Design review of a minibinder against a Streptomyces GvpL/GvpF family gas vesicle protein

A proline sits in a largely hydrophobic loop at this site, beside a helical surface where leucines mix with charged residues. The target is a GvpL/GvpF family gas vesicle protein from Streptomyces, possibly just one domain of it, and the binder has 84 residues.

Target sequence: MTEVITYAYAVARDTDGVLEAELSGLPGVADAPVHLVHTRHCDDEVAAASPVPAQDFQEAALRTHLEDLDWLESVARAHHRVIEALAARTTVLPLRLATVVAA

Starting binder: MKKELRDAIFDALWQNMGFYKLDLESQLEQFKELIKLRNQIKDSDDPEAKKVVRILSFLIGTMFYFLESYSEYYEALKKFLKNN

The predicted pose of the binder on its target:
Amino acid sequence: MTEVITYAYAVARDTDGVLEAELSGLPGVADAPVHLVHTRHCDDEVAAASPVPAQDFQEAALRTHLEDLDWLESVARAHHRVIEALAARTTVLPLRLATVVAA
Amino acid sequence: MKKELRDAIFDALWQNMGFYKLDLESQLEQFKELIKLRNQIKDSDDPEAKKVVRILSFLIGTMFYFLESYSEYYEALKKFLKNN
């Protein structure tokens, strides 16, 4: 079955604890749900992220997918959509397209 | 679109992917390059070029949010220093 890795969209501040609700139902890359990830040692810093298939988003797969313009457009559109949603509520520091964290 | 231009665009797209230090000078140079490349193909009738324009527009839009956040952080720091 499909192994997943983490696609990271941005770092943001969530001082009110309301960003999760604002992201509820927002489709991310690969139509995946968008979640917040906290660090144990940061105040209110969160990362917005989605689980994505490793076979499509690992570096080697990204090199192959770069030439698939429809796929690339869908990723770029979804990334930008998440950034827009966060920016409406808080200060957001966008990460670059296809920033992934392996397991 | 011409092969040389297509190659330059895909190279720029690849260089804008993956983990990156948030170095302002590097981000500004990448931002200017993406705008330059988009301007070179923005009036093309080629369906591939139209898709690339949309992709570049999403990337450029994301970089505007990066610059906005940097400006807000800088303004907050200026205010703190002024008051202390």

At the start, binder helix 1 lays F10 and W14 against the target's leucines, and the following loop pairs the backbone of G18 with that of target L97. Binder helix 3 runs from target L69 past H80 to the proline, P94. Every structure and outcome here is a model's prediction, and none comes from an experiment. Each candidate is built on the best design so far, and its mutations are dropped unless it takes over that place.

Following G61->K and A76->M in binder helix 3, predicted binding is enhanced. The glycine only grazes target H80, whereas K61 has a long side chain to rest against it. Binder position 76 has no steady contact before or after, and binder E72 loses its hydrogen bond to target T91. The lysine seems the likelier contributor, though it is not tested alone. Both mutations are carried forward.

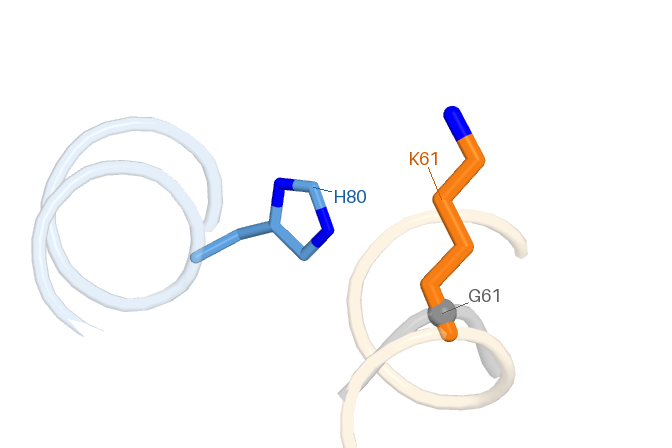
Binder G61->K beside target H80, with the old side chain gray, the new one orange and the target's residues blue. The close-ups each come from a single predicted structure, whose polar contacts are dashed; only those that persist from model to model count as bonds in the text.

With K51->E and F66->M in helix 3, modelled binding suffers badly. The candidate cannot be placed reliably on the target. K51 had formed a salt bridge with target D70, which glutamate would probably repel, and F66 had covered target L93 and P94 with a flat ring that methionine lacks. Either change could be responsible.

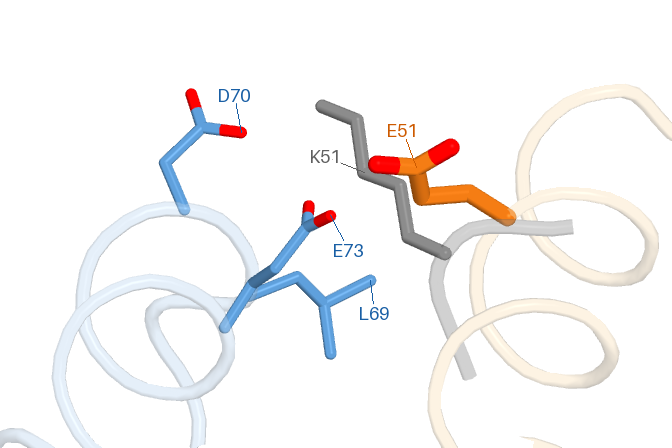
Binder K51->E with target L69, D70 and E73.

The affinity of the F58->L and F66->K candidate is estimated to be far lower than that of the best design so far. L58 still meets target A76, R77 and H80, while K66 hydrogen bonds to the backbone of target P94 but leaves L93. Binder Q15 and F19 also lose their contacts, although E72 regains its bond. The new polar contacts apparently cannot replace the aromatic surface.

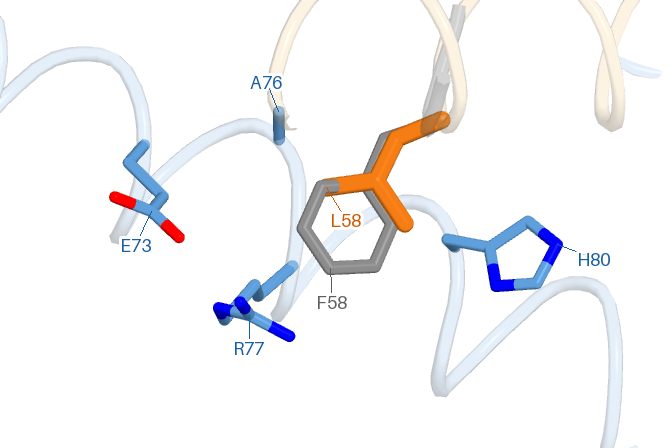
Binder F58->L with target E73, A76, R77 and H80.

Given L13->W in helix 1 and M17->I in the loop, the candidate is expected to bind far less well than the best design so far. W13 reaches widely across target L66, L72, V75, A76 and L97. However, I17 gives up target A98, and binder G18 loses its backbone bond to L97. The added bulk or the branched isoleucine may push the loop out of register.

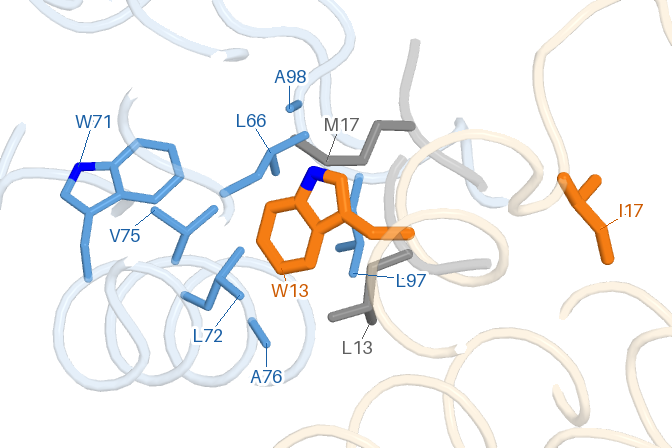
Binder L13->W and M17->I with target L66, L72, V75, A76, L97 and A98.

Under the loop mutations G18->A, F19->R and Y20->F, computed binding is severely impaired. No dependable bound structure emerges. Alanine may hinder the backbone pairing with target L97, arginine puts charge where a ring lay on target T99 and V101, and phenylalanine lacks the hydroxyl that presumably bonded to the backbone of target P94.

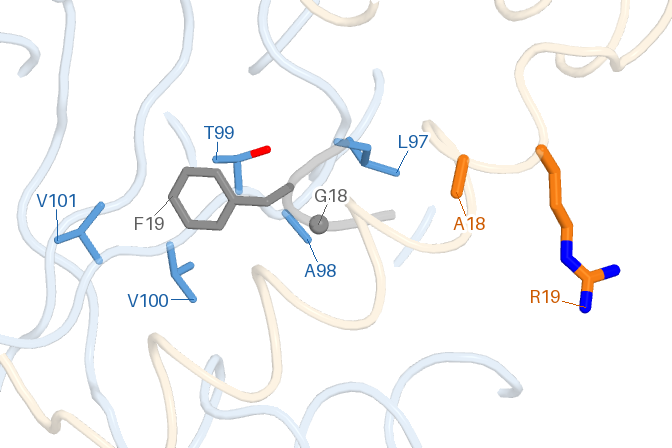
Binder F19->R and G18->A, laid onto the earlier design's pose, with target L97 through V101.

N16->A and M17->Q, where helix 1 becomes the loop, are expected to weaken binding greatly. The binder's position becomes uncertain. N16 had only brushed target R96 and L97, while M17 had rested on target A98. A polar amide may suit that nonpolar spot poorly, though losing the asparagine could also disturb the turn.

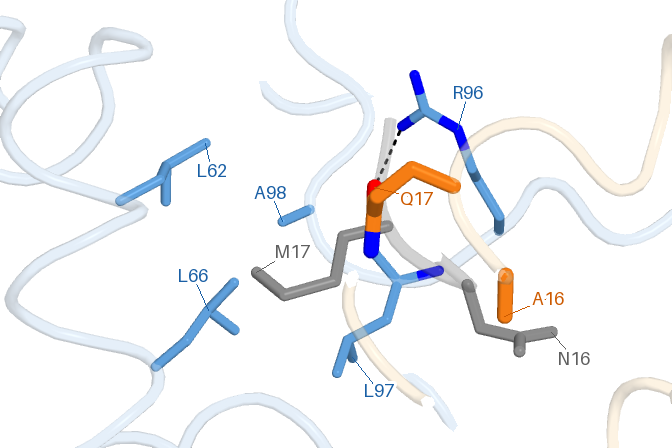
Binder M17->Q and N16->A with target L62, L66, R96, L97 and A98.

Following M17->F in the loop and V52->I in helix 3, predicted binding is stronger. Where methionine lay against target A98, F17 also gathers L62, L66, L72 and L97, plausibly filling a hydrophobic hollow between the target's helical surface and its loop. Binder F17 and Y20 gain backbone hydrogen bonds to target R96 as Q15 loses its own, and binder F19 shifts to target E59 and L62. I52 touches target L69 as valine did. Both mutations are kept, with their separate effects unresolved.

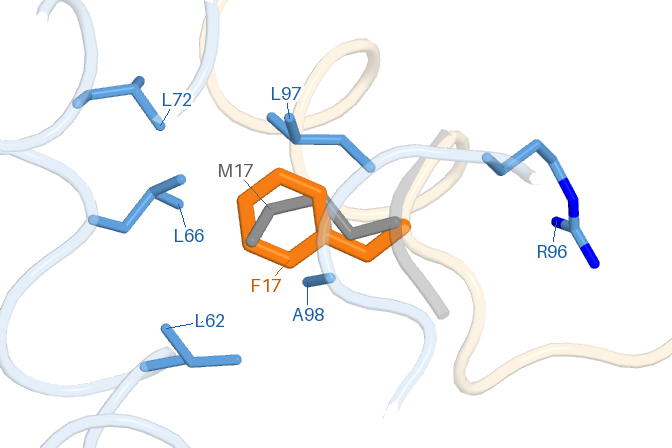
Binder M17->F with target L62, L66, L72, R96, L97 and A98.

With T62->Y, Y65->N and Y73->K in helix 3, modelled binding suffers. Y62 adds contact with target I83 and R96 and bonds to the L97 backbone, and K73 reaches target V92 and L93. But N65 surrenders most of the tyrosine's cover of target I83, A87 and P94, and binder S69 loses its bond to the backbone of target V92. Those losses seem to outweigh the gains.

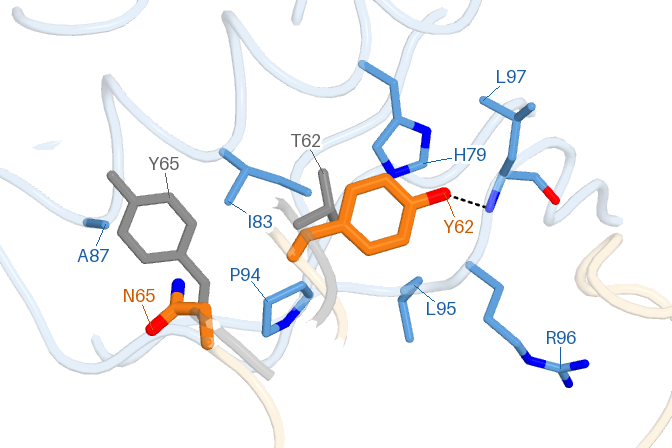
Binder T62->Y and Y65->N with target I83, A87, P94, R96 and L97.

The affinity of the F10->I and I55->F candidate is estimated to be far below that of the best design so far. It has no trustworthy placement. Binder F10 and I55 had flanked target L69 from helices 1 and 3, so shrinking one may leave a gap while enlarging the other may cause crowding.

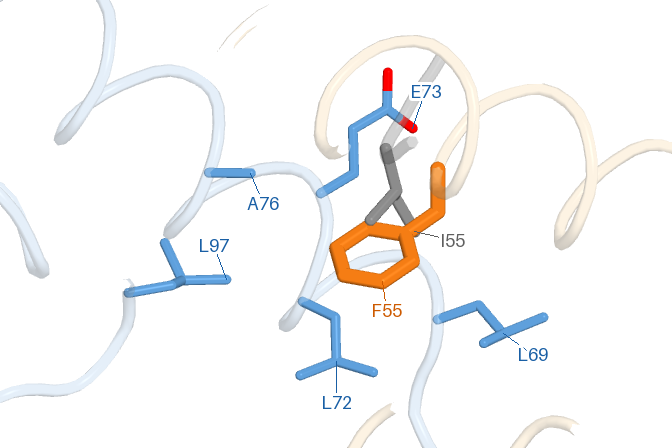
Binder I55->F with target L69, L72, E73, A76 and L97.

Given Q27->F in helix 2 and F58->V in helix 3, binding is expected to fall far short of the best design so far. F27 skims target R96 as glutamine did, and V58 keeps target A76, R77 and H80 as neighbours. Binder Q30 and T62 gain hydrogen bonds, but F17 and Y20 lose their backbone bonds to target R96. The smaller valine may let the binder settle differently, at the loop's expense.

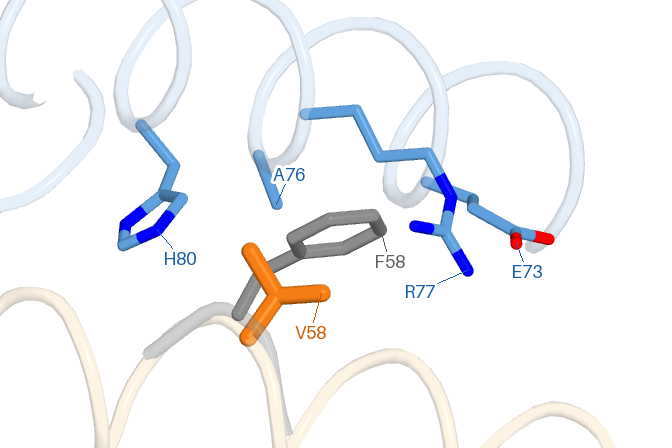
Binder F58->V with target E73, A76, R77 and H80.

Under D11->S in helix 1 and F19->P and L22->Q in the loop, computed binding is heavily impaired. Position 11 stays clear of the target. P19 trades target E59 and L62 for T99, Q22 lets go of target R96, and binder Y20 loses its backbone bond to that arginine. Proline's rigidity and the missing leucine could each unsettle the loop.

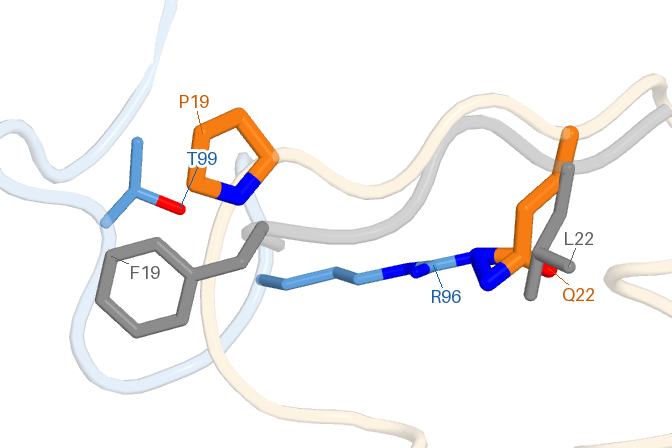
Binder F19->P and L22->Q with target R96 and T99, the old binder laid onto the new pose.

K51->H, R54->E and E72->D in helix 3 are expected to weaken binding. H51 exchanges the salt bridge with target D70 for a hydrogen bond to E73. E54 pairs with target R77 but now sits near the like charge of E73, the arginine's former partner. The shorter D72 no longer reaches target T91. This acidic stretch of the target seems to prefer positive partners.

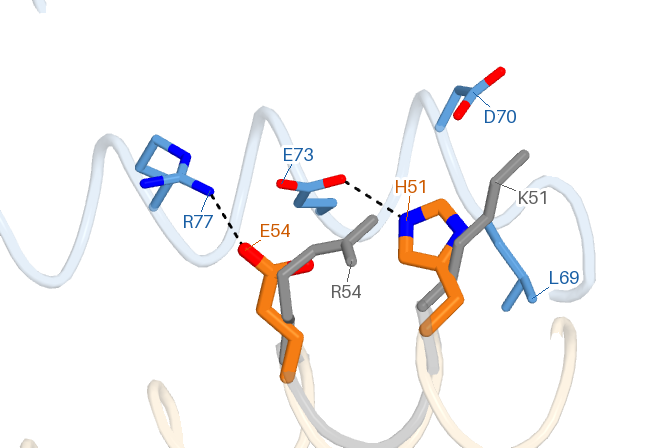
Binder K51->H and R54->E with target L69, D70, E73 and R77.

Following F58->Y, Y70->F and Y73->N in helix 3, predicted binding is reduced. Y58 retains the ring's contacts and adds a hydrogen bond to target R77, while F70 loses a faint touch on target L93 and N73 leaves target T91. The cost might lie in those edge contacts or in accommodating the new hydroxyl; the contacts do not settle it.

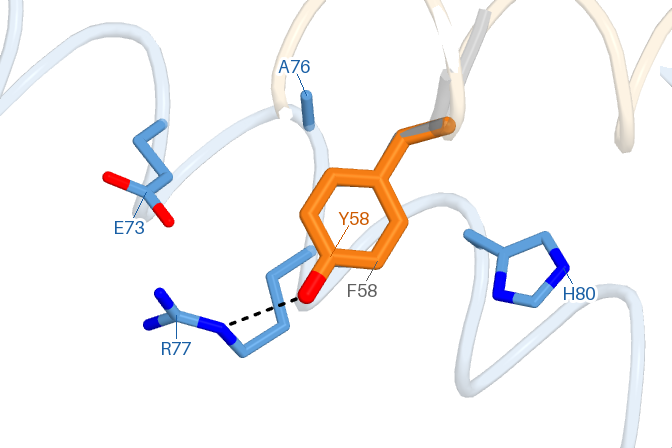
Binder F58->Y with target E73, A76, R77 and H80.

With F10->Y in helix 1 and F17->Y in the loop, modelled binding suffers severely. No convincing complex forms, although each mutation adds only a hydroxyl. F17 had been surrounded by target leucines and A98, where a hydroxyl might find no partner. F10 had a more mixed setting in target L66, E67 and L69.

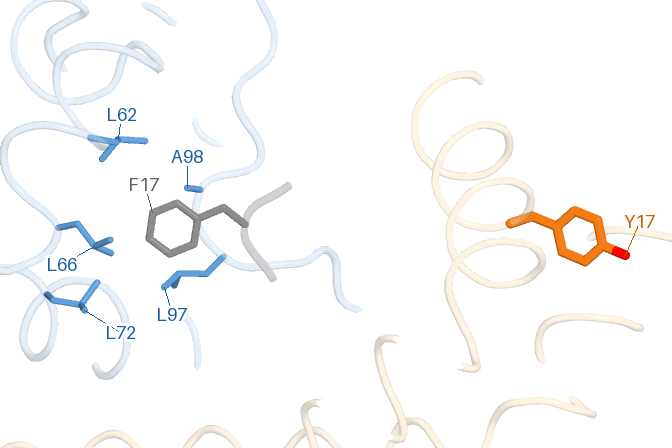
Binder F17->Y, laid onto the earlier design's pose, with target L62, L66, L72, L97 and A98.

The affinity of the F10->Y, N16->Q and Y20->H candidate is estimated to be higher than that of the best design so far. Y10 keeps target L66, E67 and L69, Q16 remains peripheral, and H20 preserves the backbone bond to target R96. The gain may be indirect, since binder L13 now meets target L72 and binder Q15 bonds to R96 again, though binder E48 leaves L69. All three mutations are carried forward. Tolerance of Y10 here suggests that Y17 was the previous candidate's problem.

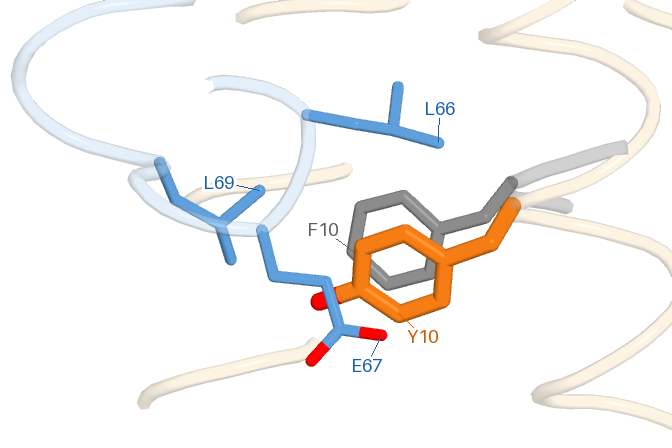
Binder F10->Y with target L66, E67 and L69.

Given L22->Q in the loop and Y65->N and S69->Q in helix 3, the candidate is expected to bind far more weakly than the best design so far. Q22 stays against target R96, but N65 abandons target I83, A87 and P94, and Q69 loses the serine's bond to the V92 backbone. Binder T62 also leaves P94, suggesting that this part of the helix lifts away.

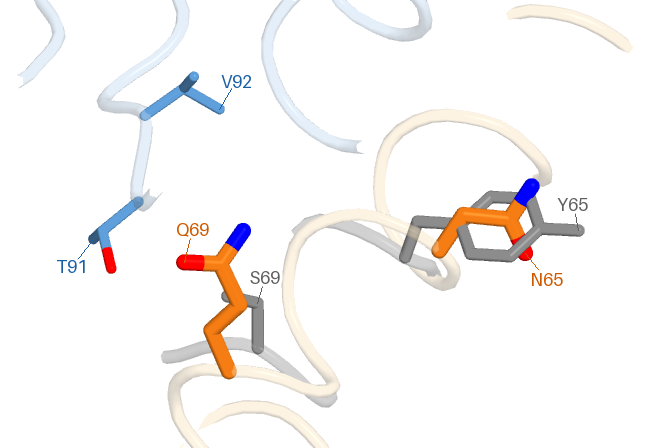
Binder Y65->N and S69->Q with target T91 and V92, the old binder laid onto the new pose.

Under L22->Q and T62->Y, computed binding is sharply impaired. Q22 replaces the leucine's packing against target R96 with a hydrogen bond, and Y62 extends from target P94 to L95 and R96. Binder E48 returns to target L69, while binder R6 loses a salt bridge with target E67. Crowding near R96 is possible, but the contacts do not clearly explain so large a drop.

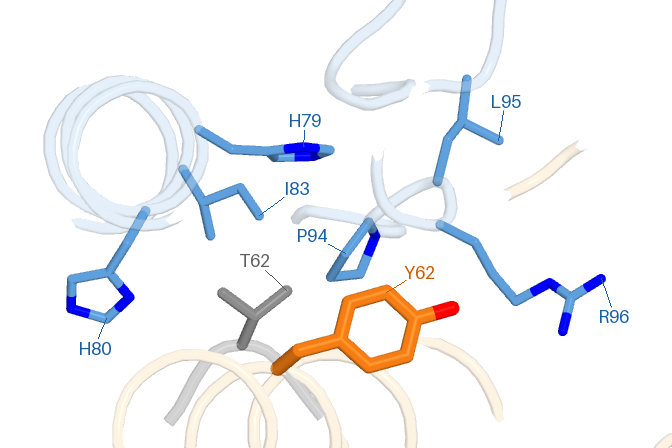
Binder T62->Y with target H79, H80, I83, P94, L95 and R96.

Q27->H in helix 2 and L59->M in helix 3 are expected to weaken binding greatly. H27 settles against target R96, but M59 loses target L97, and binder F17 loses both target L66 and its backbone bond to R96. The branched leucine may support the hydrophobic cluster better than flexible methionine does.

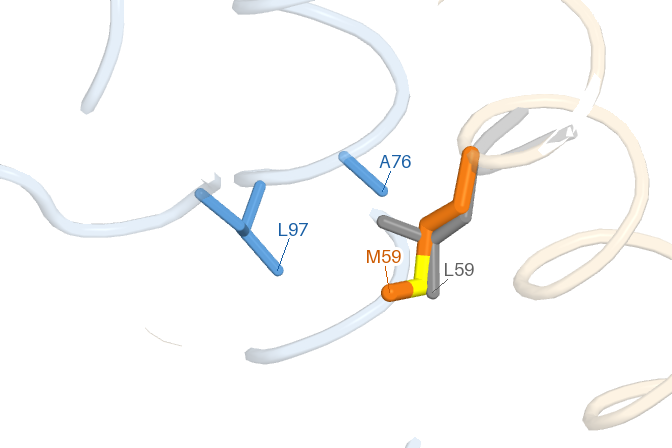
Binder L59->M with target A76 and L97.

Following G18->H, Q27->W and S69->L, predicted binding is greatly reduced. The candidate finds no reliable position. Histidine may obstruct the loop's close approach to target L97, and leucine cannot supply the serine's side-chain bond to the backbone of target V92. Tryptophan adds bulk in helix 2, where glutamine scarcely reached target R96.

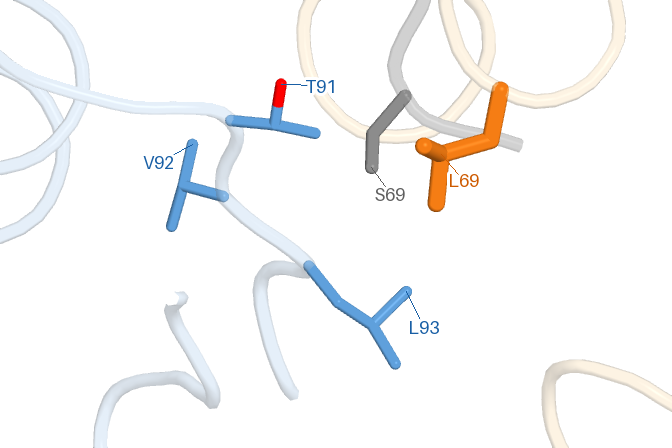
Binder S69->L with target T91, V92 and L93.

The best design overall carries F10->Y, N16->Q, M17->F, Y20->H, V52->I, G61->K and A76->M. It is predicted to bind far better than the start, and its interface is modelled with confidence.

Final binder: MKKELRDAIYDALWQQFGFHKLDLESQLEQFKELIKLRNQIKDSDDPEAKKIVRILSFLIKTMFYFLESYSEYYEMLKKFLKNN

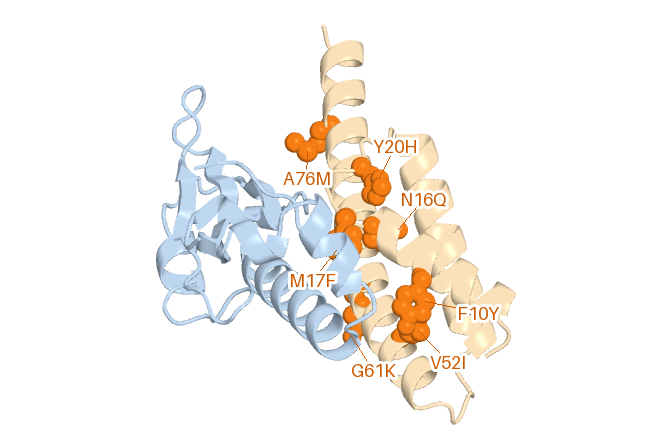
The whole final complex, with the target pale blue, the binder pale orange and side chains that differ from the start as orange spheres.

The predictions favor a binder that fills the space among target L62, L66, L72 and L97 with phenylalanine at position 17, supported by aromatic rings at 10 and 14 and aliphatic side chains at 13, 55 and 59. In the binder loop, they favor glycine at 18, phenylalanine at 19 and leucine at 22, with backbone bonds to target R96 and L97 intact. Along helix 3, they favor positive charges at 51 and 54 facing target D70 and E73, phenylalanine at 58 and lysine at 61 against target H80, aromatic rings at 65 and 66 around target P94, and small hydroxyl residues at 62 and 69. They disfavor polar or beta-branched residues at 17, substitutions at 18, smaller side chains at 58 or 65, and added bulk at 13, 55, 62 or 69. Because the mutations come in groups, each preference is an inference, and new contacts appear to count for little when they displace the binder's hydrogen bonds along the target loop.